The target is a putative ribosomal protein from Bacillales: MEDMKMSYDKVTQAKDRLIIGLKQAEKAMKSGKAREIVLAADIDSHIKVRLVNLAEELNIPYEMVDSKKRLGKACGIEVGTAVVAIRQ

Starting antibody Fv, numbered sequentially along each chain: VH: EVQLVQSGAEVKKPGESLKISCQAFGYSSTSRLIEWIRQMPGQGLEWIGLIFLEDSFANYNENFKGQATLSADKSSSTAYLQWSSLKASDTAMYFCARRDPSPRTRRYEYYWGQGTMVTVSS VL: DVVMTQTPLSLPVTPGEPASISCTSGQSLLNSDGNYNLHWYLQKPGQSPKLLIYKASKRASGVPDRFSGSGSGTDFTLKISRVEAEDVGVYFCSQWPRGRQTFGQGTKLEIK

In silico complex, binder last:
């Protein structure tokens, strides 16, 4: 609970350092531009596994939050998002 | 289980170029990345860069930008390291490697090729 | 990039005795997930490096339990409780930030 709130707050505080969406976040990870990622636990399990494996392979810290709707809100958008990267 | 097989040793003169290969076996042709590390004789390890086999996206150590070029052939699961304008100080064993963290199985594998010795001498 | 410093660089050991190798980093290796970005390899004579310990303390597949890793923050230790002849080689520490790798200088372990 407290850790999950900190994960959403981290996204809200990142503002213009956010890279929102699956394709953009994956590209940021592969290019070494993503300092960390936050992903939603309520997404397709295949997408979740792919993101976690990529983060682990590249040693990029990641956190899970419970809701893609809330994650989208934390990013300041009106739709849910599966993942956001925070650039350096 | 992944196995990485590298091309054979090479002897070069300063100024010549190099292209060595690393072929991956025992894993899907969509293996995510291959990285390159070199080891000068009697010395430590230097990370050169990595490449994703599926789309040839490459990321480099800044110390080797302009000298090293990574490429891949997805159909043969092969990564290539090219080195332009070799110097004697580029004499090293060149390794390819693949990290394979698997949180679901709680196994963490790290596969290395056998190395390609490159000797650069007059 | 973070500088990784190993001590000692040369480590002669009598078989059956313990051995200890230190690795220090220029900044904390703690990730936001609570794991440490610090890994150990062994390169036996004439071979490629092999992963020994990952995330500071976790043994890789097939690594005997006489090998252990510990530490936190910037200071890490690899211990061998009883050195065997097959343990000779060069030990490296490393970190893997955002897909990159940086390595310590290596510690050559030899039998006296």
């Amino acid at each position: 609970m407290e850790d999950m709130k900190m994960s959403y707050d981290k996204v809200t505080q990142a503002k213009d350092r956010l890279i929102i969406g699956l394709k953009q976040a994956e590209k940021a990870m592969k290019s070494g531009k993503a300092r960390e990622i936050v992903l939603a636990a309520d997404i397709d399990s295949h997408i979740k596994v792919r993101l976690v494996n990529l983060a682990e392979e590249l040693n990029i810290p990641y956190e899970m939050v419970d809701s893609k709707k809330r994650l989208g809100k934390a990013c300041g958008i009106e739709v849910g998002t599966a993942v956001v990267a925070i650039r350096q | 289980e992944v196995q990485l097989v590298q091309s054979g040793a090479e002897v070069k003169k300063p100024g010549e170029s190099l292209k060595i290969s690393c072929q991956a076996f025992g894993y899907s042709s969509t293996s995510r990345l291959i990285e390159w590390i070199r080891q000068m004789p009697g010395q430590g390890l230097e990370w050169i860069g990595l490449i994703f086999l599926e789309d040839s996206f490459a990321n480099y150590n800044e110390n080797f930008k302009g000298q090293a070029t990574l490429s891949a052939d997805k159909s043969s699961s092969t990564a290539y390291l090219q080195w332009s304008s070799l110097k004697a100080s580029d004499t090293a064993m060149y390794f390819c490697a693949r990290r394979d963290p698997s949180p679901r199985t709680r196994r963490y594998e790290y596969y290395w090729g056998q190395g390609t010795m490159v000797t650069v001498s007059s | 990039d973070v500088v990784m410093t190993q001590t000692p660089l040369s480590l002669p050991v009598t078989p059956g005795e313990p051995a200890s190798i230190s690795c220090t980093s220029g900044q904390s290796l703690l990730n936001s997930d609570g794991n440490y970005n610090l890994h150990w390899y062994l390169q036996k004579p004439g071979q490629s490096p092999k992963l020994l310990i990952y995330k500071a303390s976790k043994r890789a597949s097939g690594v005997p339990d006489r090998f252990s890793g510990s530490g936190s923050g910037t200071d890490f230790t690899l211990k061998i409780s009883r050195v065997e002849a097959e343990d000779v080689g060069v030990y490296f520490c490393s970190q893997w930030p955002r897909g990159r790798q940086t390595f310590g200088q290596g510690t050559k372990l030899e039998i006296k």

Every structure and binding outcome here is a prediction drawn from a modelled interface, not a measurement.

Problem: VH D55, in CDR-H2, forms a salt bridge with target K30. Does VH D55Y leave binding intact?

Solution: No, predicted binding is severely impaired. The variant has no reliable pose, plausibly because tyrosine adds bulk and removes the charge that paired with the lysine.

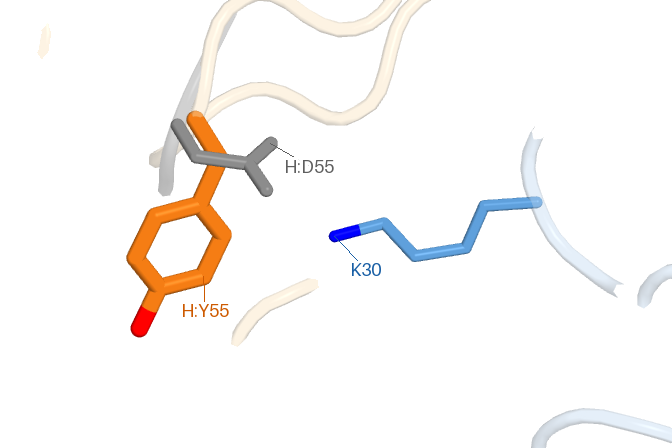
VH D55Y overlaid on the earlier pose near target K30, with the old side chain gray, the new one orange and target residues blue. Here and below, any dashes link polar atoms that lie close in one sampled model; the text counts only contacts that most of the models share.

Problem: VH L33, in CDR-H1, rests against target E57. Characterise the binding outcome of VH L33E.

Solution: Predicted binding is greatly impaired, and no dependable complex emerges. A glutamate this close to target E57 probably repels it.

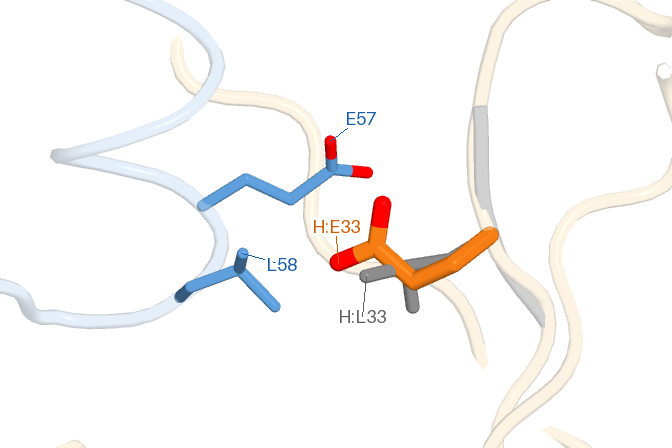
VH L33E overlaid on the earlier pose, with target E57 and L58.

Problem: VH P103 (CDR-H3) touches target E56, and VL W96 (CDR-L3) touches target N59. Does a variant with VH P103R and VL W96F at least match the starting design?

Solution: Yes, it is predicted to surpass it, and becomes the current lead. The arginine forms a salt bridge with target E56 and a hydrogen bond with N53. The phenylalanine contacts target L58 and N59, with a backbone hydrogen bond to the latter. Elsewhere, VH F57 reaches target K27, while VH R99 loses its hydrogen bond to the target E57 backbone. Either mutation, or both, could explain the gain.

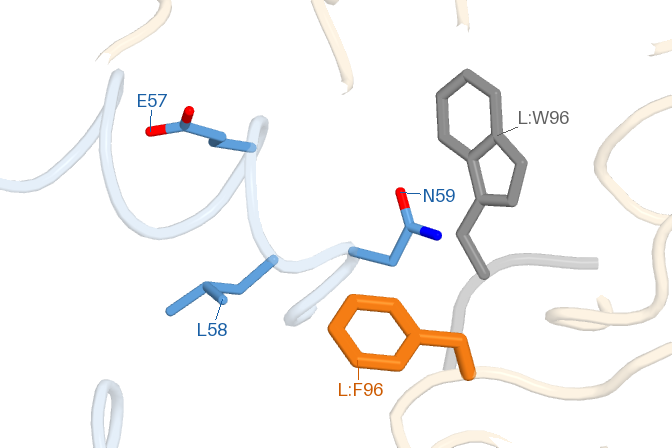
VL W96F with target E57, L58 and N59.

Problem: VL N31, in CDR-L1, lies against target P61. Does VL N31F preserve the current lead's binding?

Solution: No, modelled binding falls sharply. No credible pose is found, perhaps because the ring is too large for this spot.

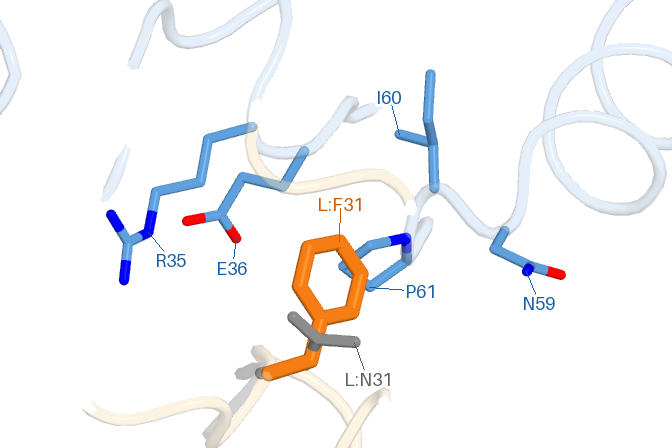
VL N31F overlaid on the earlier pose, near target N59, I60 and P61.

Problem: In CDR-L1, VL N31 touches target P61, while VL N37 contacts target N59 and hydrogen-bonds to its backbone. Characterise the outcome of VL N31L with VL N37L.

Solution: Predicted binding is impaired. The leucines touch the same partners, but the hydrogen bond disappears, and VL F96 loses target L58. The missing bond may contribute, though this step cannot separate the mutations.

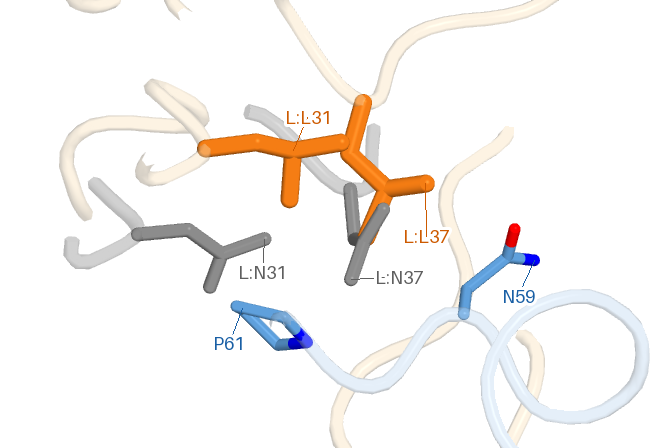
VL N31L and VL N37L with target N59 and P61.

Problem: The current lead still has VL N37 bonded to the target N59 backbone. Is VL N37L alone at least as good?

Solution: No, it is predicted to fall far short, with no trustworthy pose. Both variants carrying this leucine lose ground, suggesting that the amide matters. The contacts do not explain why the double mutation fares less badly.

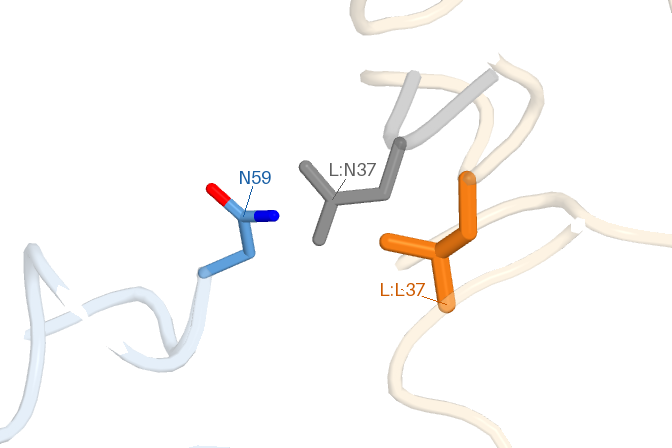
VL N37L with target N59.

Problem: VL H39, in CDR-L1, hydrogen-bonds to target N59. Does VL H39L leave binding intact?

Solution: Yes, and it improves predicted binding, so the mutation joins the current lead. Leucine makes no lasting target contact, but VH R99 regains its bond to the target E57 backbone. The benefit may be indirect, through better seating of neighbouring loops.

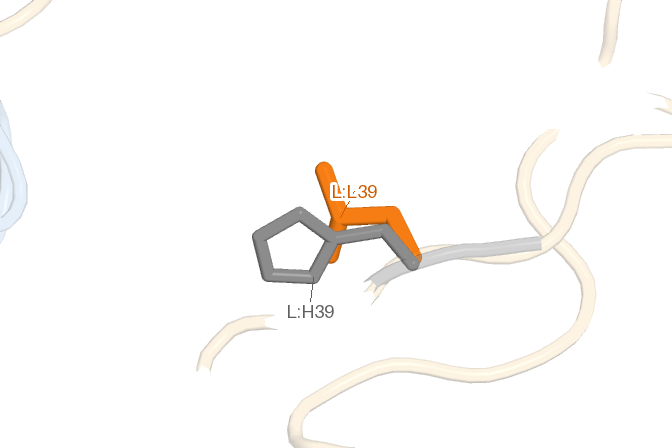
VL H39L, with the old binder overlaid on the new pose and no target residue near enough to draw.

Problem: VH L50, in CDR-H2, only grazes target L58. Characterise the binding outcome of VH L50N.

Solution: Computed binding is much poorer, and the pose becomes uncertain. So light a contact hardly explains this, but leucine may support a nonpolar core that tolerates an amide poorly.

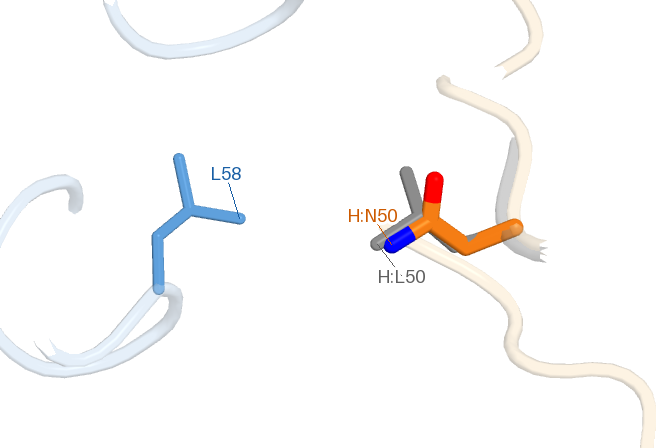
VH L50N overlaid on the earlier pose, with target L58.

Problem: VH D55 still pairs with target K30. Does VH D55G clear the bar set by the current lead?

Solution: No, it falls short in the prediction. Glycine makes no stable target contact, and the VH R99 bond to target E57 is lost. Together with the tyrosine result, this suggests the salt bridge is valuable.

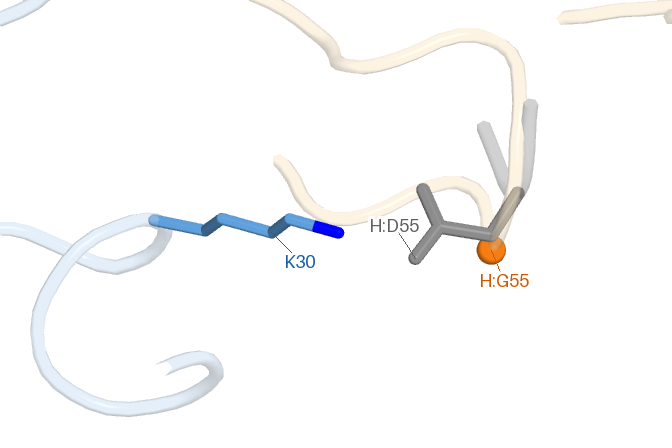
VH D55G with target K30.

Problem: VL G99, in CDR-L3, shares a backbone-to-backbone hydrogen bond with target L58. Does VL G99L leave binding intact?

Solution: No, predicted binding suffers heavily. The pose shifts, leucine meets target S31 and G32 instead, and other VL contacts with target L58, N59 and Y62 are lost. A side chain probably obstructs the close approach of the backbones.

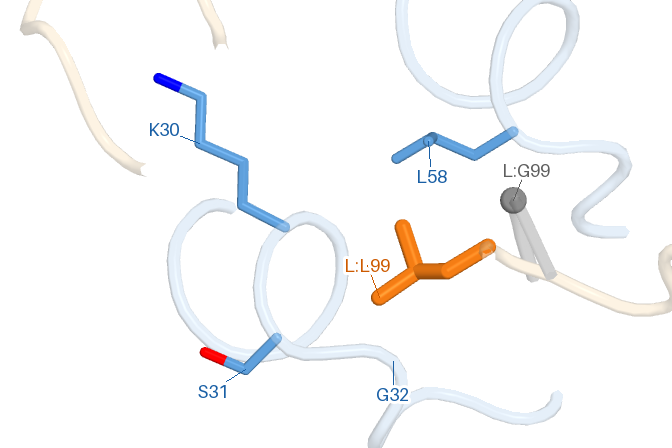
VL G99L with target K30, S31, G32 and L58.

Problem: VL G99S places a small polar side chain at that same contact with target L58. Characterise the outcome.

Solution: Predicted binding is again greatly impaired, this time without a convincing pose. The site seems to need glycine's tiny size or its backbone freedom.

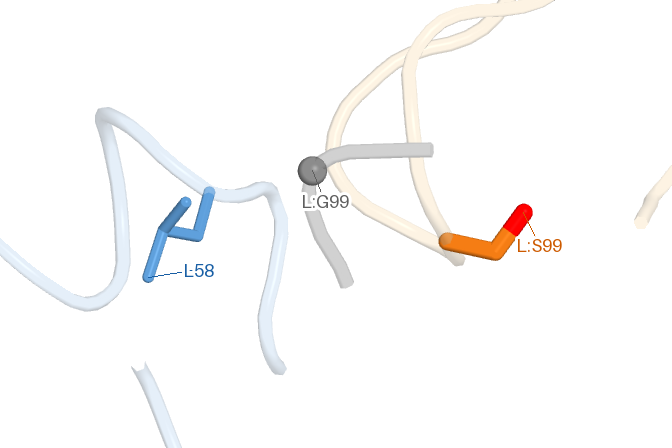
VL G99S overlaid on the earlier pose, with target L58.

Problem: VH R32, in CDR-H1, forms a salt bridge with target E57 in the starting design but now only brushes it. Does VH R32K measure up to the current lead?

Solution: Yes, its predicted binding is about equal, though it is not adopted. Lysine also just brushes target E57, so a charge-preserving swap at this marginal contact appears to matter little.

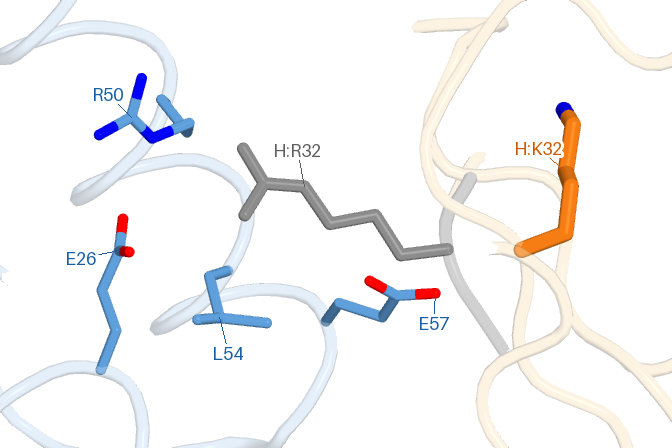
VH R32K with target E26, R50, L54 and E57.

Problem: VH F57, in CDR-H2, lies across target K27, K30 and S31. Does VH F57I preserve binding?

Solution: Yes, and modelled binding improves, making this the current lead. Isoleucine keeps the same partners, while VL R98 loses a contact with target G32. The branched chain may fit this helix better, although the contacts alone do not explain the gain.

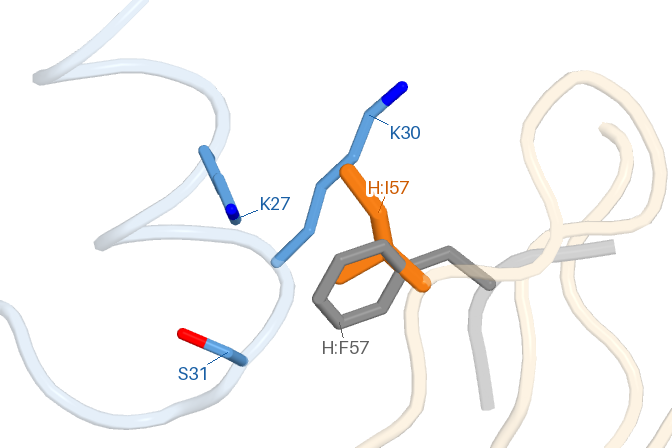
VH F57I with target K27, K30 and S31.

Problem: VH I57 now covers target K27, K30 and S31. Characterise the binding outcome of VH I57H.

Solution: Predicted binding is far weaker. Histidine keeps both lysines but misses target S31, and VH R103 loses its hydrogen bond to target N53. A polar ring probably suits the lysines' hydrocarbon stems less well.

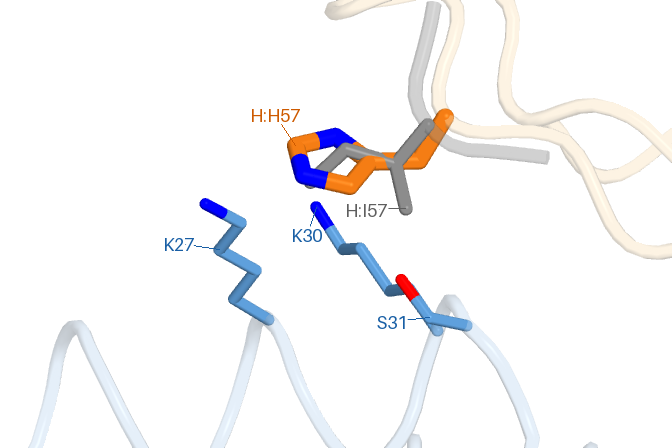
VH I57H with target K27, K30 and S31.

Problem: VL R98, in CDR-L3, pairs backbone to backbone with target L58 and N59, touches I60 and Q88, and hydrogen-bonds to Q88. Is VL R98Y at least as good as the current lead?

Solution: Yes, it roughly matches it in the prediction, but arginine stays. Tyrosine leans on target R35 and P61 instead, while the backbone bonds persist and may matter more than the side chain.

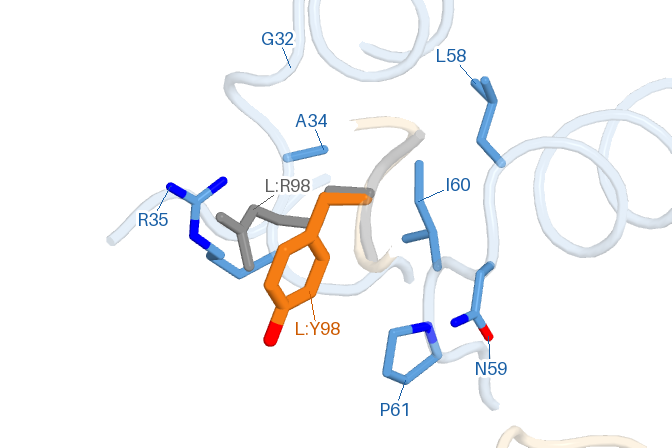
VL R98Y near target R35, L58, N59 and P61.

Problem: VH N59, in CDR-H2, sits against target S31. Does VH N59I leave binding intact?

Solution: No, it impairs predicted binding. Isoleucine touches target K30 and G32 as well as S31, but VH R103 loses its bond to target N53. Despite the wider contact, this position may prefer a polar group.

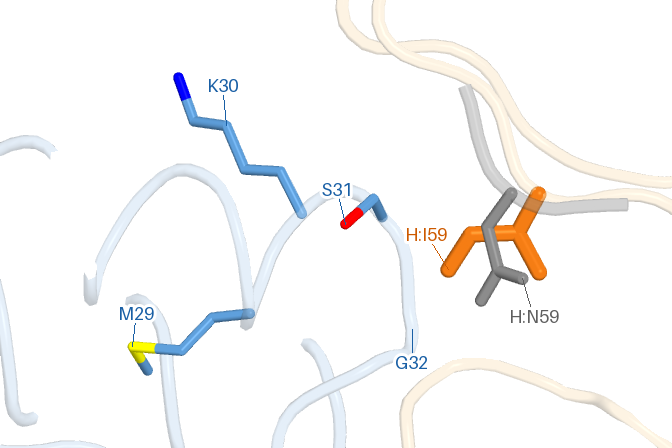
VH N59I with target M29, K30, S31 and G32.

Problem: VH I57 contacts target K27, K30 and S31, while VL R98 engages target L58, N59, I60 and Q88. Characterise the outcome of VH I57K with VL R98T.

Solution: Computed binding drops steeply. Lysine holds no consistent target contact, and threonine keeps the backbone bonds and target I60 but loses Q88. Repulsion from the target lysines is plausible, though this step isolates neither mutation.

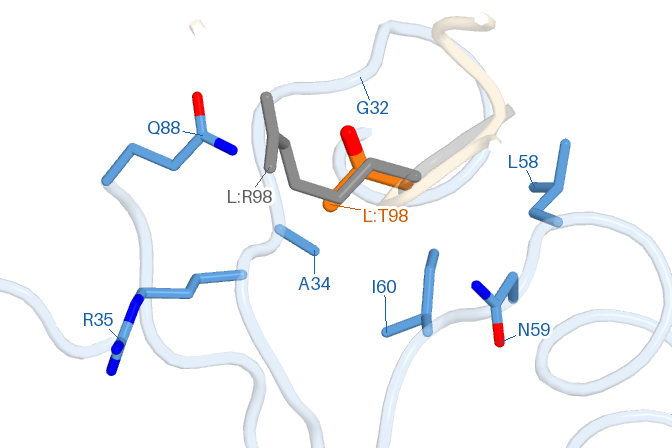
VL R98T near target L58, N59, I60 and Q88.

Problem: VH N59 still touches target S31. Does VH N59V reach the current lead's standard?

Solution: No, its predicted binding falls short. Valine keeps target S31, but among other shifts VH I57 loses target K27 and VL R98 loses target I60. As with isoleucine, a nonpolar, beta-branched residue here may unsettle contacts elsewhere.

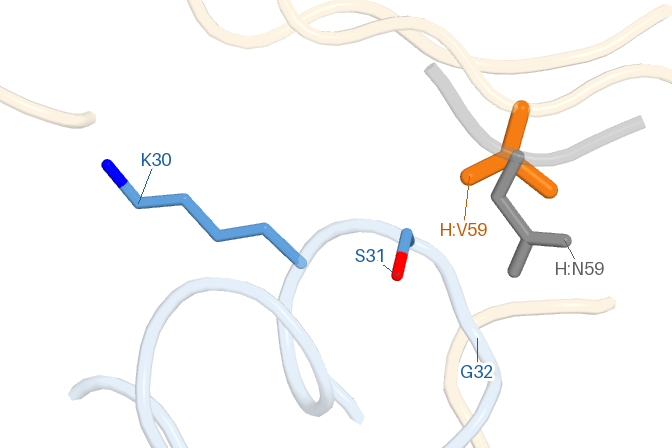
VH N59V with target K30, S31 and G32.

The best design carries VH F57I, VH P103R, VL H39L and VL W96F. Its interface is confidently modelled, and it is predicted to bind far better than the start: VH: EVQLVQSGAEVKKPGESLKISCQAFGYSSTSRLIEWIRQMPGQGLEWIGLIFLEDSIANYNENFKGQATLSADKSSSTAYLQWSSLKASDTAMYFCARRDPSRRTRRYEYYWGQGTMVTVSS VL: DVVMTQTPLSLPVTPGEPASISCTSGQSLLNSDGNYNLLWYLQKPGQSPKLLIYKASKRASGVPDRFSGSGSGTDFTLKISRVEAEDVGVYFCSQFPRGRQTFGQGTKLEIK

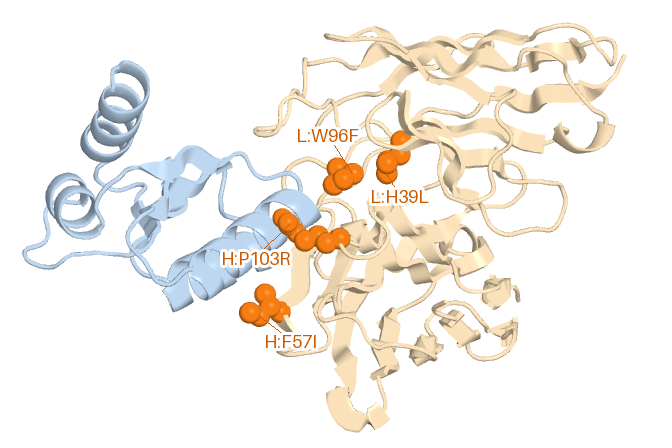
The final complex, with the target pale blue, the binder pale orange and side chains that differ from the start as orange spheres.

The predictions favor a binder that pairs its CDR-L3 backbone with target L58 and N59. That calls for glycine at VL 99, whereas VL 98 accepts arginine or tyrosine. Nearby, they favor a hydrogen-bonding asparagine at VL 37 and leucines at VL 39 and VH 50, which probably act as supports.

Around target K27, K30 and S31, they favor acidic VH D55, nonpolar VH I57 and polar VH N59. VH F52, never varied, spans target K30, L54 and L58. Basic VH R103 at target N53 and E56 and aromatic VL F96 at target L58 and N59 are supported only as a pair.

The modelled results argue against any side chain at VL 99, an acid at VH 33 facing target E57, a bulky ring at VL 31, polar or basic residues at VH 57, and giving up the salt bridge to target K30.